Mutating a minibinder against the Nevskia phage tail tube protein

The target is the phage tail tube protein from Nevskia.

Target sequence: MAKKILGRATIKFDGRTVLSKKGSTLDPGGVARTPVVGSRSVHGFTEELTACSLDVKITQTDEIALEEIRAIEDATIVFEGDDGVSYVITGAFSTTTPKLAETEGEISATFSGTSCDRV

Starting binder: SAKIYIFNPLPVTRYYYQLLRQGRRPSEKFRELYRQAKRETRERFERLKEELRKVEPGSEELSEIIERFFDSPEFERWKEEMEEKFREVLPGE

In silico complex, binder last:
């Protein structure tokens, strides 16, 4: 199930501190179940494993280049949520081409990873 | 507010991918050192996860452990030592 964390986030990128704009979210992934519905009853469910997804919006600065973000293929990300729940994403990689928003100077980037552990 | 720490692999990662894009291969010495660095990175973050699991979620102590891990002189020294080892195999390999 997707989890959404609203508000500003502090992002440390290889020792460089930037602030996100609103809307960074983490979906920790896991098992998704889909009901199998018949004409007269629900027959059960199917399962699939879904990968984690971290969506961040980073203020563009001289400190961070789009190419650096695009090149991420095996990073470690520690996400400390507002609710106190933290996750460690291992083997993290960029899943989409980072985009610079034309009107706001904002880089939008999405990551997944080989694991996402709640701590 | 939320905190996000992104640790990209060791400083030489850009050099490594630059070689691959050029159709070149790094030396076996470089590749072995790179694998070692990745193993050590994973071990360090496994230890961090173990420490975080011992602490109350949402506590100031949890945030302090994360902050200290990333800002520690030991972590910085480890990064510097790995950079020096990589210099010994670059560009000569």

All structures and mutation effects here are computed predictions rather than measurements.

The first candidate changes binder Arg42 to Glu and Phe45 to Leu. Arg42 has no steady target contact, while Phe45 rests on target Thr76 and Val78. By the model's reckoning, this is a much weaker binder than the parent sequence, here the starting design. Leu45 touches target Thr76 and Thr90 but leaves Val78. Losing the broad ring may matter, as may the charge reversal at 42.

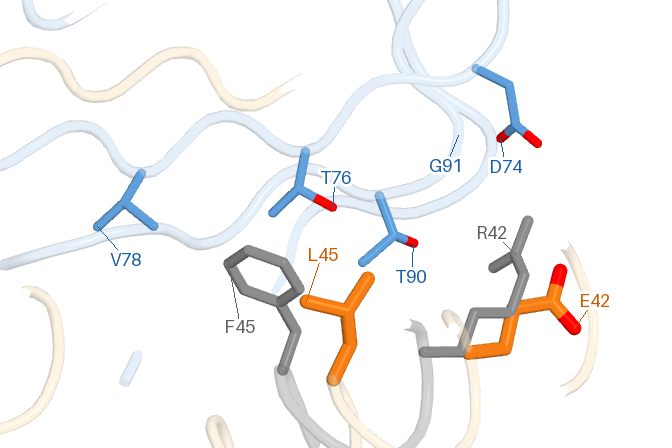
Phe45 to Leu and Arg42 to Glu near target Thr76, Val78 and Thr90, with old side chains gray, new ones orange and target residues blue. In every panel, a dashed line is a polar contact in that particular model; a bond that most other predictions lack is treated as absent in the text.

Next come Ile4 to Phe and Phe7 to Tyr, in the binder's first strand. Ile4 sits against target Ala9, Ile11, Leu54 and Phe79, and its backbone pairs with Thr10 and Lys12. Phe7's backbone pairs with target Thr76. The variant is predicted to associate far less readily than the parent sequence. No reliable pose emerges, perhaps because a ring fits Ile4's hydrophobic site poorly.

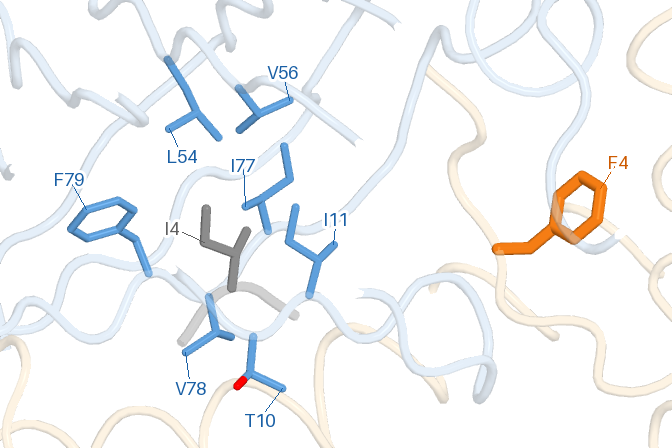
Ile4 to Phe, overlaid on the parent's pose, near target Ile11, Leu54 and Phe79.

Another candidate combines Asn8 to Gln, Tyr17 to Arg, Lys38 to Arg and Lys49 to Glu. Asn8 hydrogen-bonds to target Asp14, Tyr17 touches Glu73, and the lysines form salt bridges with target Asp74 and Asp117, respectively. Predicted binding is greatly weakened. The model cannot place the binder confidently. Glu49 could repel target Asp117, but any of the four may contribute.

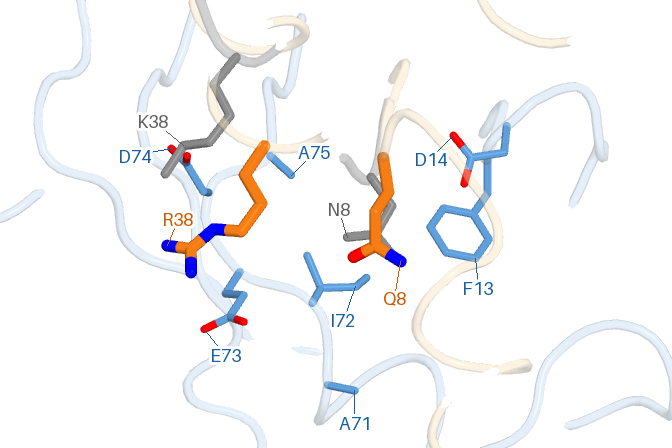
Asn8 to Gln and Lys38 to Arg near target Asp14, Glu73 and Asp74.

Now take Ala2 to Lys, Ile4 to Trp, Leu62 to Ala and Ile66 to Leu. Ala2 pairs with target Arg8 and Thr10, Ile4 fills its hydrophobic site, and Leu62 and Ile66 lean on target Glu80, with Ile66 also reaching Val78. The model rates this a weaker binder than the parent sequence. The pose shifts, Ala62 loses contact, the other new residues only graze the target, and several backbone bonds vanish. Bulky Trp4 plausibly disrupts the strand pairing.

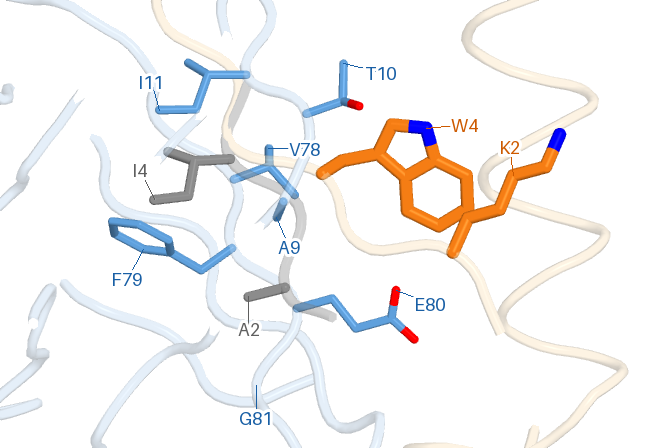
Ile4 to Trp and Ala2 to Lys near target Thr10, Phe79 and Glu80.

The next mutations are Tyr15 to Leu and Pro57 to Ala. Tyr15 makes no steady contact, and Pro57 just brushes target Gly84. This variant is expected to associate far more readily and becomes the parent sequence. Neither position gains a contact, but binder Thr13 and Tyr17 now meet target Ala71, and Tyr34 hydrogen-bonds to target Glu73, while some first-strand contacts disappear. The effect may be indirect, through how the helices settle.

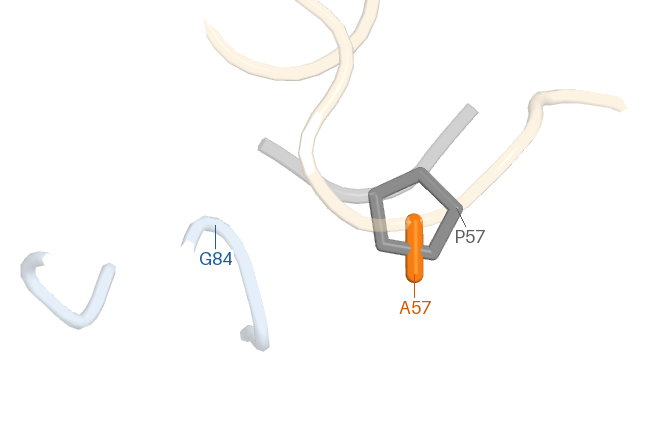
Pro57 to Ala beside target Gly84.

On that background come Ile4 to His and Tyr16 to His. Ile4 now contacts target Val56 and Phe79, and Tyr16 skims target Glu73. Computed binding drops sharply relative to the parent sequence. There is no dependable pose. A polar ring is probably a poor match for position 4's greasy surroundings.

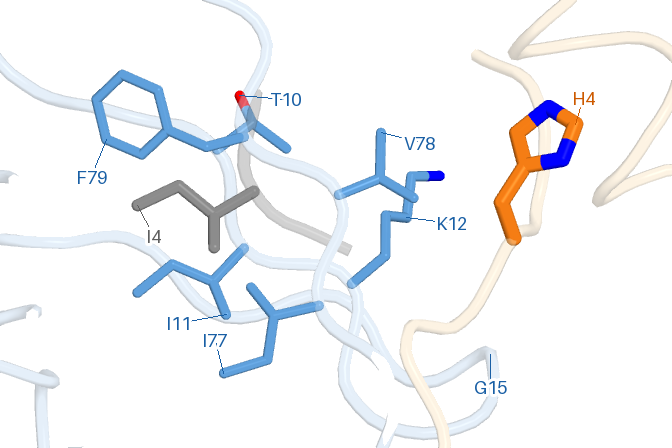
Ile4 to His, overlaid on the parent's pose, near target Ile11, Ile77 and Phe79.

The following candidate carries Lys29 to Arg, Phe30 to Leu, Phe86 to Tyr and Gly92 to Asn, all helix positions without steady target contact. By the model's reckoning it is a stronger binder, so it takes over as the parent sequence. The new residues also stay off the target. Binder Ile4 regains target Ile11, and Asn8 trades its backbone bond to target Asp14 for a side-chain one, though binder Ile6 loses some contacts. These shifts do not clearly explain the gain.

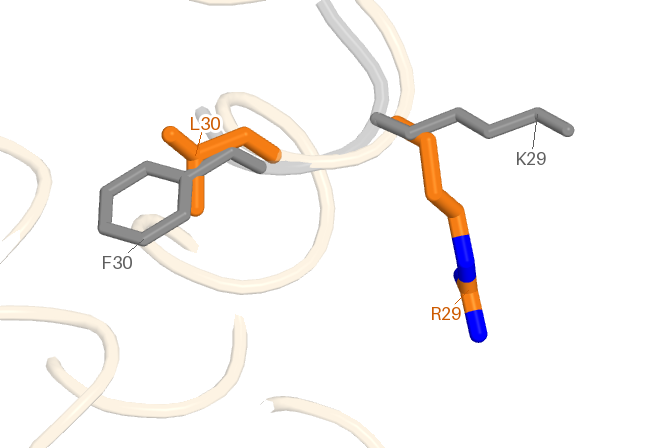
Lys29 to Arg and Phe30 to Leu, with the old binder overlaid on the new pose and no target residue close enough to draw.

Then come Asn8 to Met, Arg21 to His, Phe45 to Ser and Lys49 to Met. Asn8 bonds to target Asp14, Arg21 and Lys49 form salt bridges with target Glu73 and Asp117, and Phe45 covers target Thr76 and Val78. Association is predicted to be far less favorable than for the parent sequence. Both salt bridges go. Met8 keeps a backbone bond to Asp14, Met49 still touches target Val88 and Val119, and Ser45 bonds to Thr76 but abandons Val78. Lost charge pairing and hydrophobic cover probably both hurt.

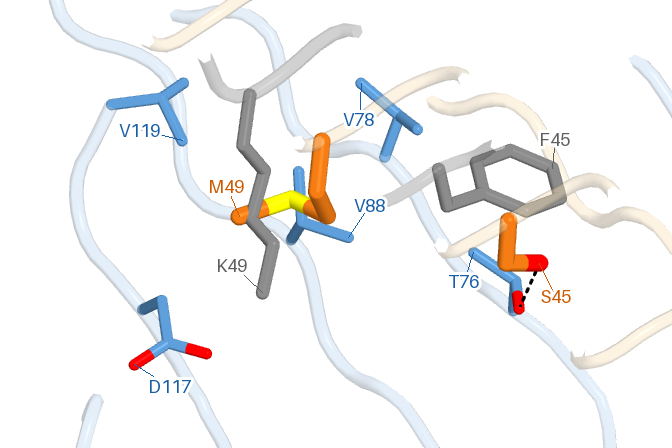
Lys49 to Met and Phe45 to Ser near target Thr76, Val78, Val88 and Asp117.

Consider Lys38 to Glu with Leu48 to Phe. Lys38 pairs with target Asp74, and Leu48 hardly reaches target Val78. Modelled binding is weakened relative to the parent sequence. Phe48 settles on Val78 while binder Phe45 loses it, and Glu38 sits near Asp74. Turning attraction into repulsion is the likely cost.

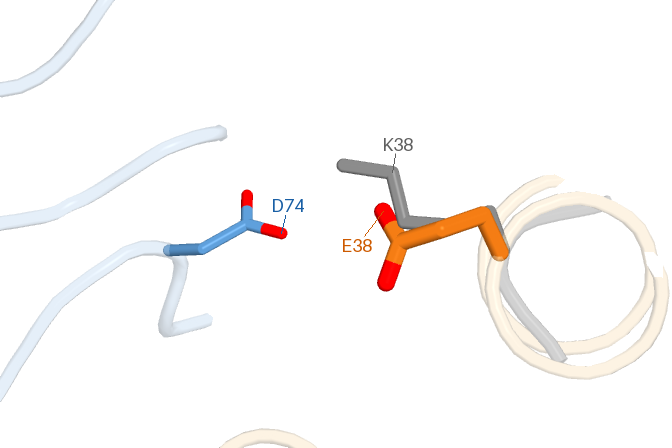
Lys38 to Glu beside target Asp74.

Another combination is Lys3 to Arg, Ile4 to Val, Phe7 to Ile and Lys38 to Ile. The first three make backbone bonds to the target, Ile4 also packs against target Ala9, Ile11, Val56 and Phe79, and Lys38 pairs with target Asp74. The model considers this a much weaker binder than the parent sequence. It finds no trustworthy pose. Valine may underfill the hydrophobic site, and Ile38 cannot form a salt bridge.

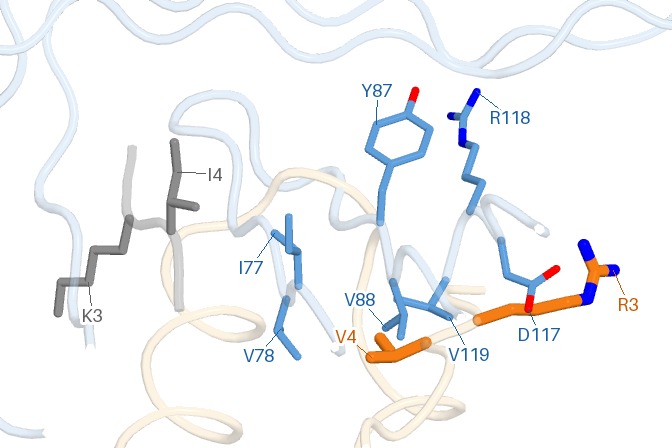
Ile4 to Val and Lys3 to Arg, overlaid on the parent's pose, with target Val78, Val88 and Asp117.

Next, Ala2 to Pro accompanies Lys3 to Arg. Ala2 touches target Ala9, and the two backbones bond to target Thr10 and Glu80, respectively. The variant is predicted to associate about as readily as the parent sequence, which stays. Both bonds survive, and Pro2 contacts target Ile5 and Asp82. These positions seem tolerant because they work mainly through the backbone.

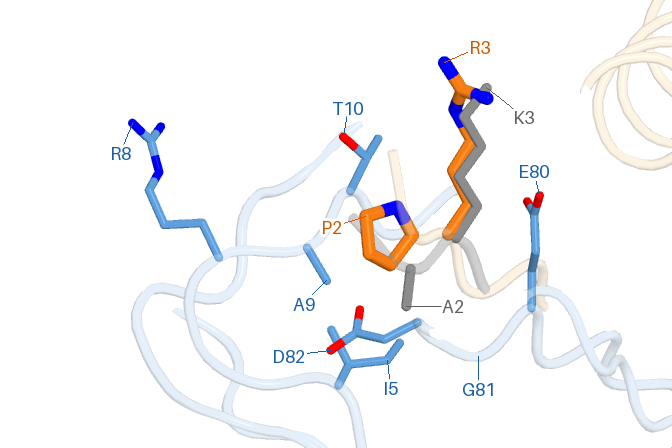
Ala2 to Pro and Lys3 to Arg near target Ile5, Thr10, Glu80 and Asp82.

Now Lys3 to Glu is paired with Leu62 to Tyr. Lys3's backbone bonds to target Glu80, and Leu62 grazes target Gly84. Predicted binding is essentially unchanged, so the parent sequence is kept. Glu3 retains its bond and adds a salt bridge to target Lys12, while Tyr62 lies on target Ser86 and Val119. Losses elsewhere, including binder Asn8's bond to target Asp14, may offset these additions.

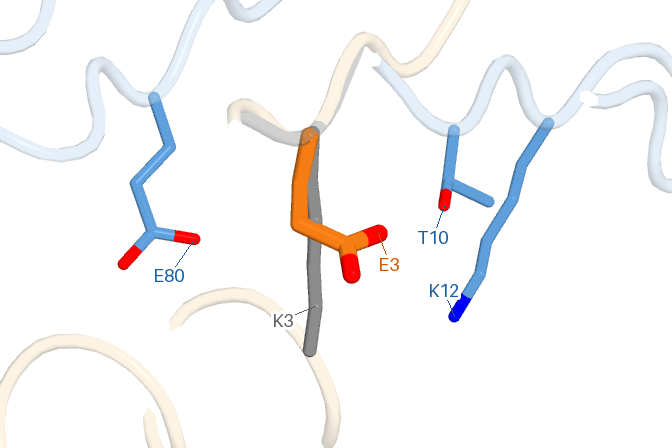
Lys3 to Glu near target Thr10, Lys12 and Glu80.

Another candidate has Phe7 to Tyr, Asn8 to Leu, Arg21 to Leu and Arg53 to Phe. The old residues contact target Thr76, Asp14, Glu73 and Val119, respectively. By the model's reckoning, it binds much more weakly than the parent sequence. Tyr7 and Phe53 keep their contacts, but Leu8 bonds to Asp14 only by backbone and Leu21 loses the salt bridge. Binder Pro9 and Tyr17 also leave target Asp74. Stripping polar partners from these acidic residues is a plausible cause.

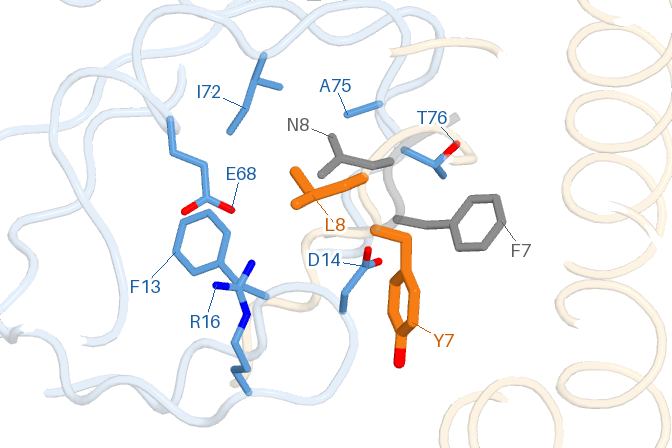
Asn8 to Leu and Phe7 to Tyr near target Asp14, Ile72 and Thr76.

Ile4 to Phe returns, now with Asn8 to Asp. Ile4 occupies its hydrophobic site, and Asn8 bonds to target Asp14. The variant is expected to associate far less readily than the parent sequence. Again no convincing pose appears. Phe4 is common to both such candidates, which casts suspicion on it, though Asp8 could also repel Asp14.

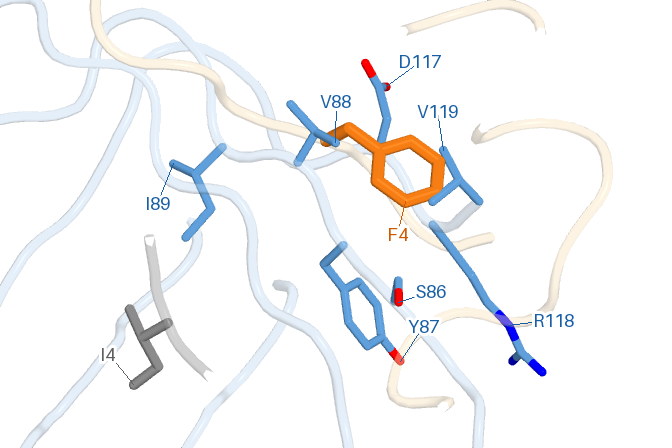
Ile4 to Phe, overlaid on the parent's pose, with target Tyr87, Val88 and Ile89.

Then Lys3 to Arg is tried with Arg53 to Tyr. Lys3 pairs with target Glu80, and Arg53 lies against target Val119. Computed binding is weakened relative to the parent sequence. Arg3 keeps its backbone bond, whereas Tyr53 has no steady contact. Since Arg3 was tolerated alongside Pro2, Tyr53 is the likelier cause.

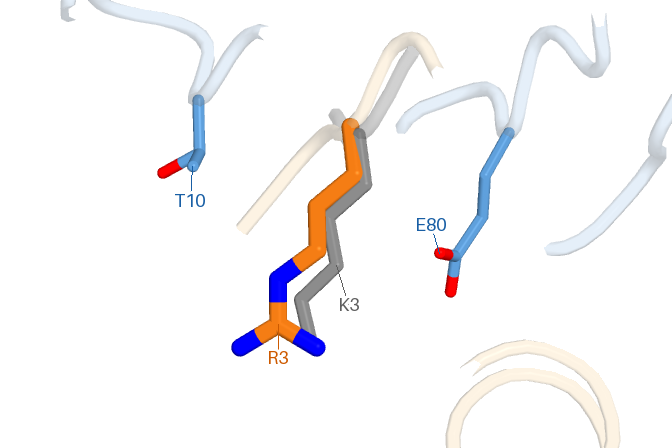
Lys3 to Arg near target Thr10 and Glu80.

Leu52 to Phe and Arg53 to His replace two residues that rest on target Val119. The model predicts a much weaker binder than the parent sequence. The pose shifts, Phe52 scarcely reaches Val119, and His53 loses it. Rigid rings may suit this end of the target less well than flexible chains.

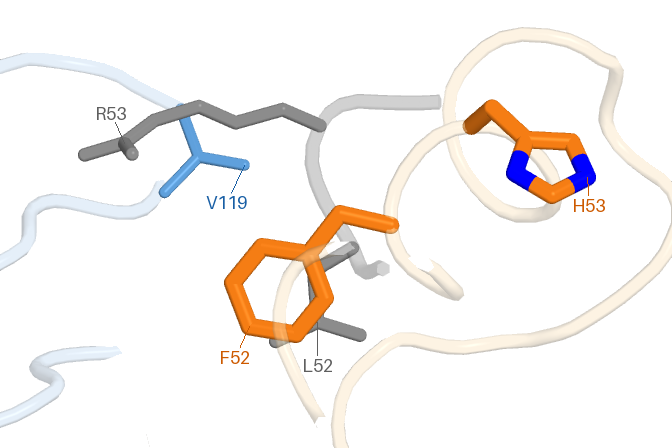
Arg53 to His and Leu52 to Phe beside target Val119, with the old binder overlaid on the new pose.

The best predicted design carries Tyr15 to Leu, Lys29 to Arg, Phe30 to Leu, Pro57 to Ala, Phe86 to Tyr and Gly92 to Asn, and is computed to bind far better than the start.

Its sequence: SAKIYIFNPLPVTRLYYQLLRQGRRPSERLRELYRQAKRETRERFERLKEELRKVEAGSEELSEIIERFFDSPEFERWKEEMEEKYREVLPNE

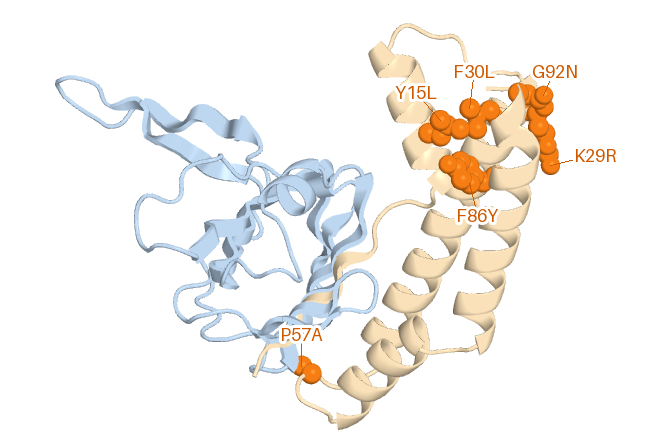
The final complex, target pale blue and binder pale orange, with side chains that differ from the start as orange spheres.

The predictions favor a binder strand, residues 2 to 7, paired between target Thr10 to Lys12 and Thr76 to Glu80. Positions 2 and 3 tolerate change, but position 4 appears to want isoleucine, since every candidate with Phe, Trp, His or Val there fared worse. Hydrophobic binder residues Tyr5, Phe45, Ile66 and Phe70 cover target Val78, while Leu52 and Arg53 cover target Val119. The target's acids appear to want polar or positive partners: binder Asn8 for Asp14, Arg21 for Glu73, Lys38 for Asp74 and Lys49 for Asp117.

The predictions argue against acidic or hydrophobic replacements for those partners, and against rings at 52 and 53. Mutations always came in groups, so these preferences are inferences. The predicted gains came from positions with little or no target contact, leaving the main interface side chains in place.